Mutations in a nanobody designed against a Streptomyces coeruleorubidus pyridoxamine 5'-phosphate oxidase family protein

Target sequence: MSPAPVELPAATRVFLTRPHTATFTTLRSDGTPHVTPVRFTFDSTTALARVTTRAAARKARNVAAGGPAARVALCQASGFRWVTLEGRATVTDDPARLAEAVHRYTDRYRAAPPAPLDLVVIEIAVDRLLSLNL

Starting nanobody, numbered sequentially like the target: EVQLVESGGGLVQPGGSLRLSCVGSGREVNRMVAGWYRQAPGQEPEFLARIGLFGFTKYADSVKGRFTISRDLAKSTVYLQMDYLKPEDTAVYYCNALAVVAGIDAWGQGTQVTVSS

The predicted pose of the binder on its target:
Amino acid sequence: MSPAPVELPAATRVFLTRPHTATFTTLRSDGTPHVTPVRFTFDSTTALARVTTRAAARKARNVAAGGPAARVALCQASGFRWVTLEGRATVTDDPARLAEAVHRYTDRYRAAPPAPLDLVVIEIAVDRLLSLNL
Amino acid sequence: EVQLVESGGGLVQPGGSLRLSCVGSGREVNRMVAGWYRQAPGQEPEFLARIGLFGFTKYADSVKGRFTISRDLAKSTVYLQMDYLKPEDTAVYYCNALAVVAGIDAWGQGTQVTVSS
């Protein structure tokens, strides 16, 4: 099933394309939240957000353990402006999907991401967008 | 440098089984995607199976249901269990370890599998 494009107001689109960190929330097996800052990319044409990380990282393990429909959230805030992206996440080490994630990261952040041996990508099928002052 | 050594090849009759092993030179192989390929004389290499960092597997249609990839992290070893072998499975079998973004694509020297009456 192909994700539907997400139409974004112009200010929201600009906000999400400029380099910036976001908080990333995943759930541990006991339902408690894990929250850390990340860099991410969002592709509104596929409604996919991407976070590169290590396979050993808690966020990656939380997504892997939560099964094919693990729920996660990204919140990018700058002053009083913010956007939250919510969706279902999977984690993959597929070479082609990793390469795409690296290219999108490089486009947004003007630098390659860290590339440890166990680099993986968390792919988030965004199904809810919340925002304020954008 | 990541080094890989395959073993377990040999001569087997049709319908038989073999288990191939691929031992990594160090624990770095445990942080890499591992796979098996084969090449028969005069043919292009064929992807067979891959096992990822979370244990997820992928198989070529030609071997699905007959071949099983697994790994033992304590031994830094990747396995290929091959069941119901056919003469067309005759080839040199190669182990691969991949960390594409880090630029590492390591291959073993191969082990011969021959399926013949």
């Amino acid at each position: 099933m192909s994700p539907a494009p997400v139409e974004l107001p112009a200010a929201t689109r600009v906000f999400l394309t400029r380099p910036h960190t976001a908080t990333f929330t995943t759930l541990r097996s006991d339902g408690t939240p894990h929250v850390t800052p990340v860099r991410f990319t969002f592709d509104s044409t596929t409604a996919l957000a991407r976070v590169t990380t290590r396979a050993a990282a808690r966020k990656a393990r939380n997504v892997a353990a939560g099964g094919p429909a693990a729920r996660v959230a990204l919140c990018q805030a700058s002053g009083f402006r913010w956007v939250t992206l919510e969706g279902r996440a999977t984690v993959t080490d597929d070479p082609a999907r990793l390469a795409e994630a690296v290219h999108r990261y490089t486009d947004r952040y003007r630098a390659a991401p860290p590339a440890p041996l166990d680099l993986v990508v968390i792919e988030i099928a965004v199904d809810r967008l919340l925002s304020l002052n954008l | 440098e990541v080094q890989l050594v395959e073993s377990g090849g040999g001569l087997v009759q049709p319908g038989g089984s073999l288990r191939l092993s691929c031992v990594g030179s160090g624990r770095e192989v445990n942080r890499m995607v591992a796979g098996w390929y084969r090449q028969a004389p005069g043919q292009e290499p064929e992807f067979l199976a891959r096992i990822g960092l979370f244990g997820f597997t992928k198989y070529a249609d030609s071997v699905k249901g007959r071949f099983t990839i697994s790994r033992d992290l304590a031994k830094s070893t990747v396995y290929l269990q091959m069941d119901y072998l056919k003469p067309e499975d005759t080839a040199v079998y190669y182990c691969n370890a991949l960390a594409v973004v880090a630029g590492i694509d390591a291959w073993g020297q191969g082990t011969q599998v021959t399926v013949s009456s």

Nothing was measured in the laboratory: every structure and outcome is a computed prediction.

Round 1. R31I+V101T+I104R was made in the starting nanobody, the first parent sequence. R31 in CDR1 had packed against target L117 and D118, forming a salt bridge with D118 near the like-charged target R54. In CDR3, V101 had contacted target V102, A115 and L119, while I104 grazed target L117. The mutations were predicted to weaken binding greatly and were dropped. No reliable pose emerged. Losing the salt bridge or making either hydrophobic CDR3 position polar could have been responsible.

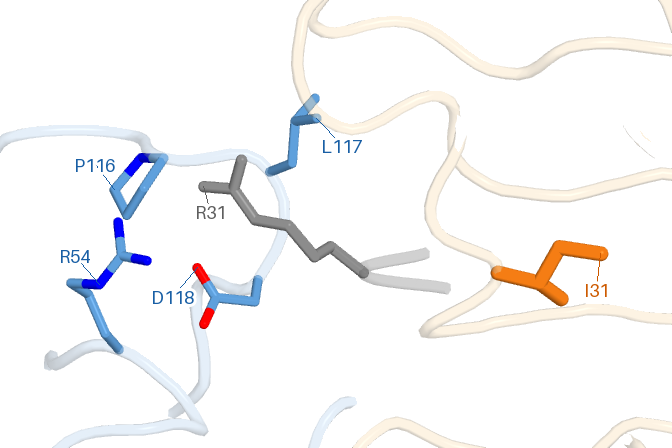
R31I, laid onto the earlier design's pose, near target R54, L117 and D118, with the old side chain gray, the new one orange and target residues blue. The close-ups each come from a single predicted structure, whose polar contacts are dashed; the text follows the consensus of the predictions, so the two can differ.

Round 2. V33L changed a CDR1 residue that rested on target loop residue D93. The variant was predicted to bind more strongly and became the parent sequence. L33 kept that contact and also reached target P95, suggesting that the longer side chain usefully covered the nonpolar proline ring.

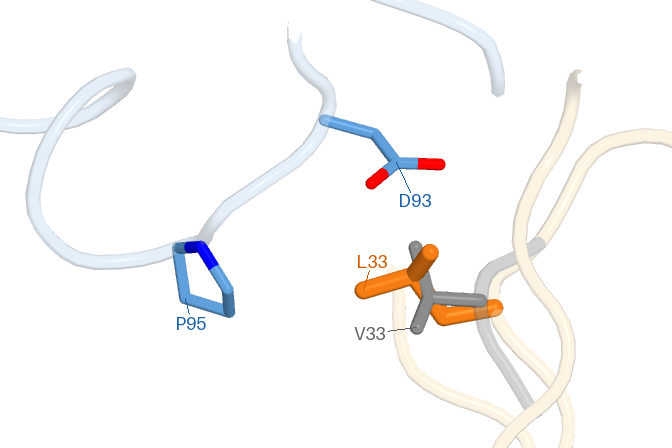
V33L with target D93 and P95.

Round 3. R31Q+L53F altered CDR1 and CDR2. R31 had contacted target L117 and held target D118 through a salt bridge and a backbone hydrogen bond. L53 had lain against target A55, D93 and D118, with a backbone hydrogen bond to D93. The resulting binder was modelled to grip much more firmly and became the parent sequence. Q31 lost the salt bridge and the like-charge pairing with target R54 but kept its backbone bond. F53 retained the leucine's contacts and added target V120. Binder F54 shifted from V120 to target A60 and R61, and binder R50 gained target P95. The larger ring plausibly filled the site better, although the two mutations were not separated.

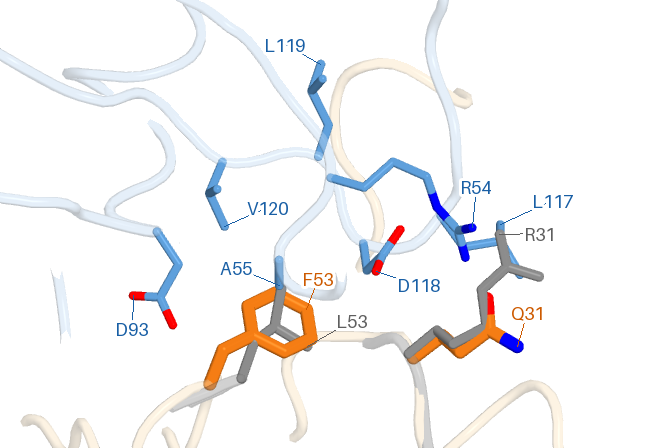
L53F and R31Q with target R54, A55, D93, D118 and V120.

Round 4. Q31R+V100I+V101I restored the arginine and enlarged two CDR3 residues. Q31 had contacted target L117 and the D118 backbone, V100 had only brushed target P95, and V101 had sat against target L98, V102, A115 and L119. For predicted binding the combination was beneficial, and it became the parent sequence. R31 regained the D118 salt bridge, I100 packed against P95, and I101 kept the valine's hydrophobic partners. Charge pairing and fuller packing may both have helped.

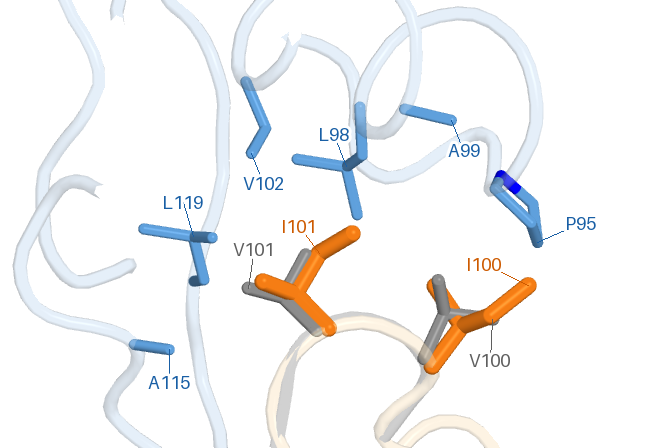
V100I and V101I with target P95, L98, V102, A115 and L119.

Round 5. F53Y+I101Y introduced tyrosines where F53 had contacted target A55, D93, D118 and V120, and I101 had covered target L98, V102, A115 and L119. Relative to the parent sequence, the variant was expected to bind worse and was set aside. Y53 touched only target A55 and A56, and Y101 only V102 and L119. Binder R31 lost its backbone bond, and I100 left target P95. The bulkier, hydroxyl-bearing side chains may have fitted poorly at either site.

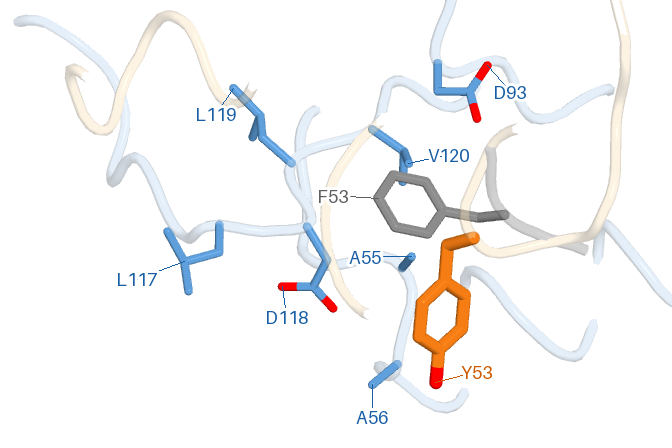
F53Y with target A55, A56, D93, D118 and V120.

Round 6. E28I+F53Y+I101L replaced E28, which had leaned on target L117 from CDR1, along with F53 beside target V120 and I101 on the hydrophobic patch around target V102. The model expected binding to fall sharply, and the parent sequence was kept. No dependable pose was obtained. F53Y was shared with the previous round, making it a suspect without establishing it as the cause.

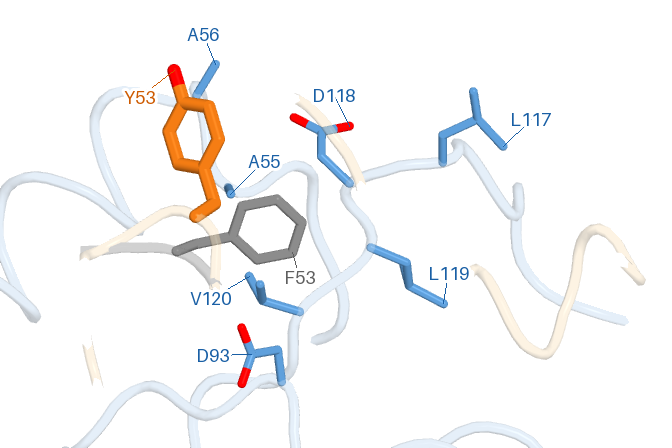
F53Y with target A55, D93, D118 and V120.

Round 7. F53L+F56P+I101A changed F53 between target A55 and V120, F56 in CDR2 on target strand residue V91, and I101 against target L98, V102, A115 and L119. The mutations were predicted to weaken binding severely and were discarded. The complex could not be modelled with confidence. Smaller side chains at 53 and 101 may have left gaps, and proline may have distorted CDR2.

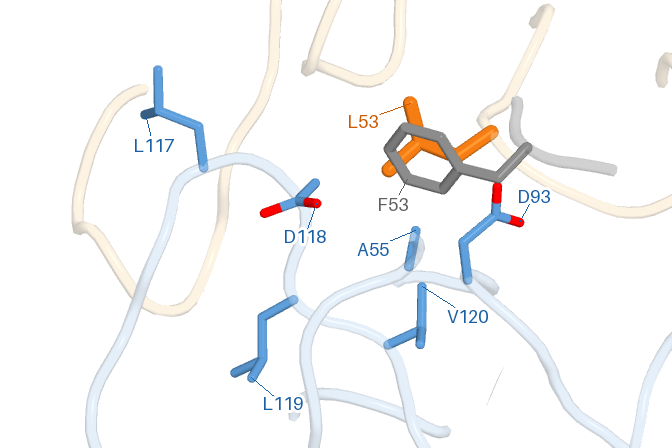
F53L with target A55, D93, D118 and V120.

Round 8. F54L replaced a CDR2 ring that had touched target A55 and V91 and the helical target residues A60, R61 and A64. The variant was predicted to bind far less strongly and was not kept. It had no credible pose. Because leucine is also hydrophobic, the site probably depended on the size and flat shape of phenylalanine.

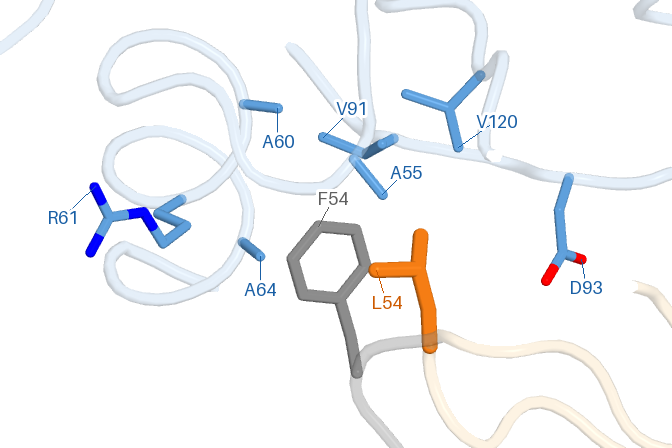
F54L with target A55, A60, R61, A64 and V91.

Round 9. I104S placed a small polar residue at a CDR3 position that had barely reached target L117. This yielded a binder modelled to grip much less firmly, and the parent sequence stood. No reliable pose was found. Such a marginal contact did not explain the loss; I104 may instead have supported the conformation of CDR3.

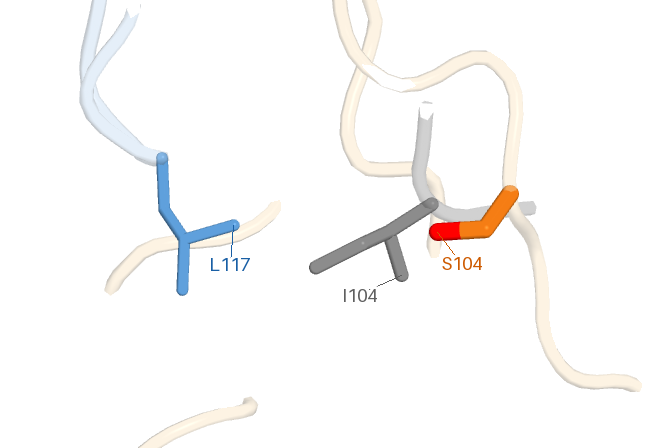
I104S with target L117.

Round 10. F53V shortened the side chain that had spanned target A55, D93, D118 and V120. For predicted binding it was strongly detrimental, and it was rejected. V53 kept only A55 and the backbone bond to D93, while binder F54 moved back onto V120. Binder M32, L33 and R50 lost their packing on target L117, D93 and P95, respectively. The ring had apparently helped seat its neighbours as well.

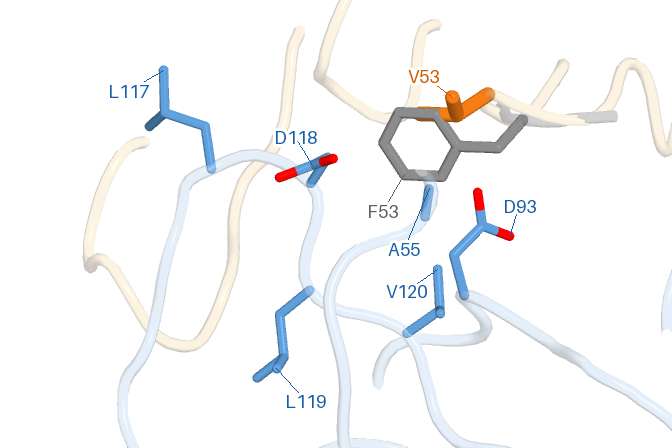
F53V with target A55, D93, D118 and V120.

Round 11. R50N+F53M changed two CDR2 residues. R50 had formed a salt bridge with target D94 and packed on target P95, and F53 had contacted target A55, D93, D118 and V120. The variant was expected to bind far worse than the parent sequence, which was retained. N50 made no lasting target contact, and binder K58 paired with D94 instead. M53 kept the ring's partners except V120. Either mutation could have accounted for the loss.

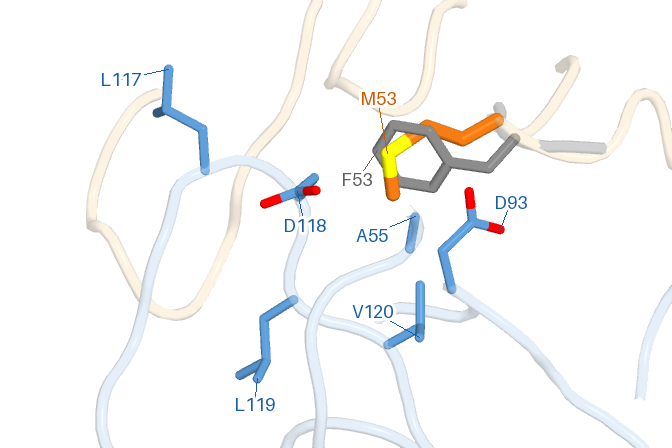
F53M with target A55, D93, D118 and V120.

Round 12. F53M was tested alone, replacing the ring beside target V120 while leaving R50 intact. The model expected binding to fall steeply, and the mutation was dropped. M53 again missed V120, and binder F54 moved onto it and off target R61. Binder M32 and L33 lost target L117 and D93, respectively. A flexible chain seemingly could not fill the ring's space. Since F53M sufficed for a large loss, the previous round did not establish the value of R50.

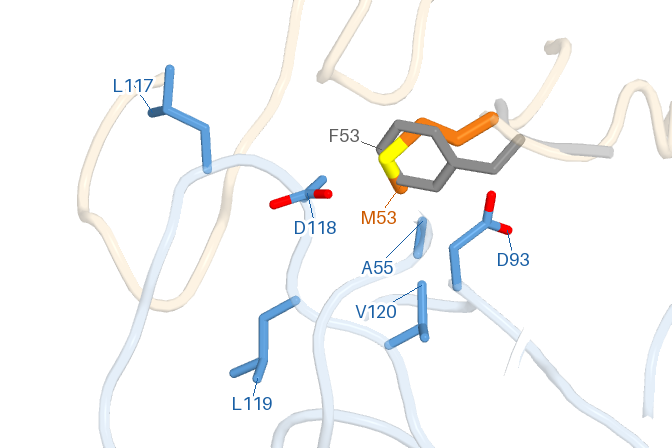
F53M with target A55, D93, D118 and V120.

Round 13. F54I put a branched aliphatic residue where the ring had met target A55, A60, R61, A64 and V91. It was predicted to weaken binding greatly and was not carried forward. As with leucine, no trustworthy pose resulted, supporting the inference that hydrophobicity alone was insufficient here.

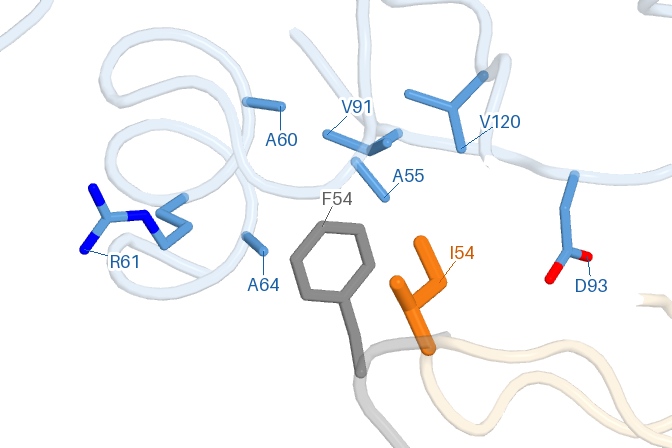
F54I with target A55, A60, R61, A64 and V91.

Round 14. F54M+I104L replaced F54, against the target helix bearing A60 and A64, and I104, at the fringe of target L117. The variant was predicted to bind much less strongly, leaving the parent sequence in place. Its pose was uncertain. Both positions had already proved sensitive, so either of these conservative mutations might have disturbed the fit.

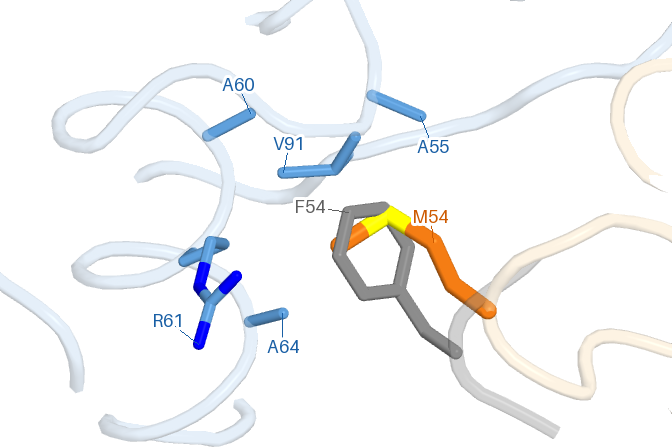
F54M with target A55, A60, R61, A64 and V91.

Round 15. F56S removed the CDR2 ring that had rested on target V91. The resulting binder was modelled to grip about as firmly as the parent sequence, which was kept. S56 gave up V91 and formed a hydrogen bond with target D93. The polar contact may have offset the lost packing, or this position may have contributed little.

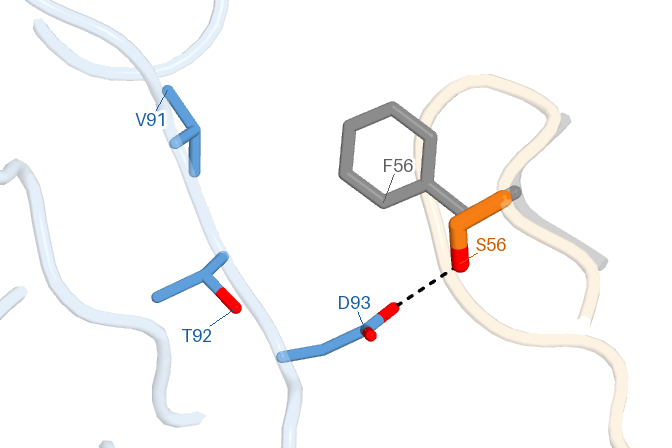
F56S with target V91, T92 and D93.

Round 16. E28K+R31Y altered two CDR1 residues that had packed against target L117, with R31 also holding target D118 by a salt bridge and a backbone bond. For predicted binding the pair was highly detrimental, and it was discarded. No confident placement emerged. Q31 had been tolerated without the salt bridge, so tyrosine's bulk or the charge reversal at 28, facing a target region that includes R54, seemed a likelier cause.

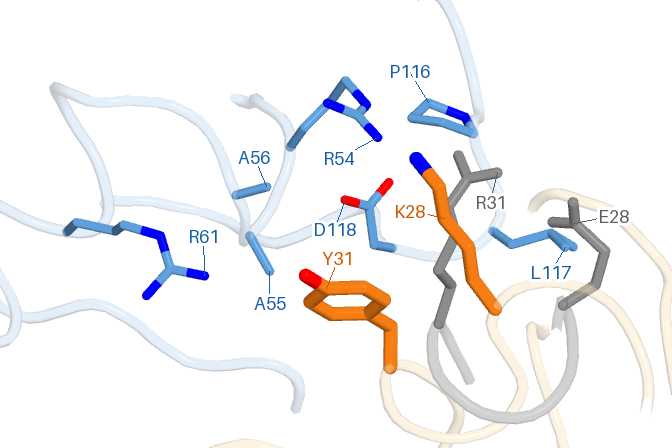
R31Y and E28K with target R54, R61, L117 and D118.

Round 17. F54Y+F56H+L98W changed F54 against target A55, A60, R61, A64 and V91, F56 on target V91, and the binder's L98 in CDR3 on target P95. The variant was expected to bind far worse than the parent sequence and was rejected. It gave no reliable pose. Since position 56 had accepted serine, the added hydroxyl at 54 or the bulky tryptophan at 98 was more suspect, though neither was isolated.

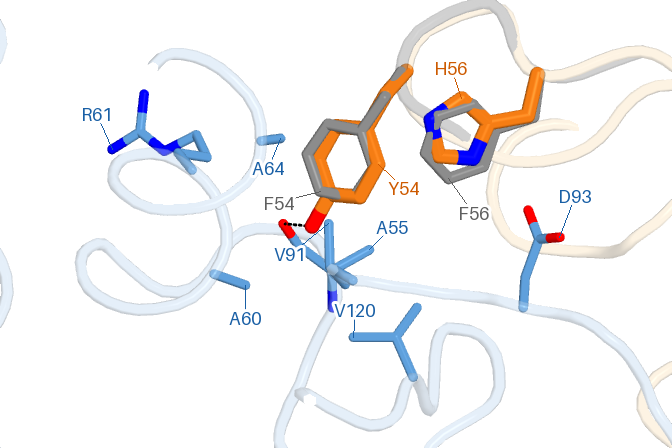
F54Y and F56H with target A55, A60, R61, A64 and V91.

The best design was that of round 4, which differed from the start by V33L+L53F+V100I+V101I. It had a confidently modelled interface and was predicted to bind far better than the starting nanobody.

Final sequence: EVQLVESGGGLVQPGGSLRLSCVGSGREVNRMLAGWYRQAPGQEPEFLARIGFFGFTKYADSVKGRFTISRDLAKSTVYLQMDYLKPEDTAVYYCNALAIIAGIDAWGQGTQVTVSS

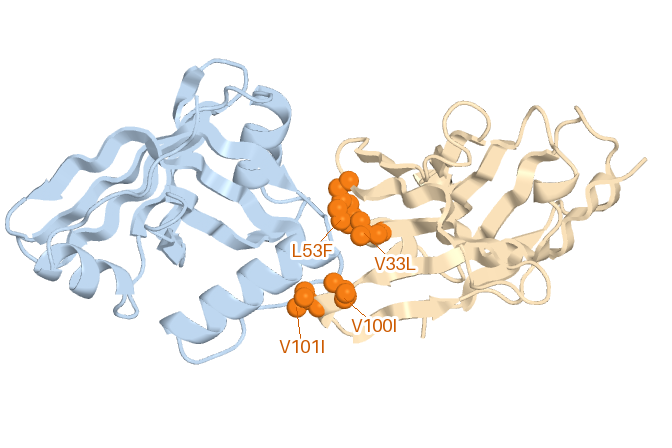
The final complex, with the target pale blue, the binder pale orange and side chains differing from the start as orange spheres.

For this target, the predictions favored two adjacent phenylalanines in CDR2: F53 reaching across target A55, D93 and D118 to V120, and F54 against the target's A60–A64 helix and V91. They also favored aliphatic coverage of target P95 by binder L33, L98 and I100, and of the patch formed by target L98, V102, A115 and L119 by binder I101. Among these aliphatic residues, only L33 was tested alone.

Binder R31 and R50 complemented the acidic target residues D118 and D94, although neither salt bridge was shown to be essential. Binder E28, R31, M32 and A99 surrounded target L117. Position 56 accepted either phenylalanine or serine.

The predictions argued most directly against smaller or more flexible side chains at binder positions 53 and 54, and against serine in place of I104 despite its slight target contact. Tyrosine at 31, 53 or 54, replacements for E28, and residues larger, smaller or more polar than isoleucine at 101 also fared poorly relative to their parent sequences, apart from the original valine, but were tested only alongside other mutations.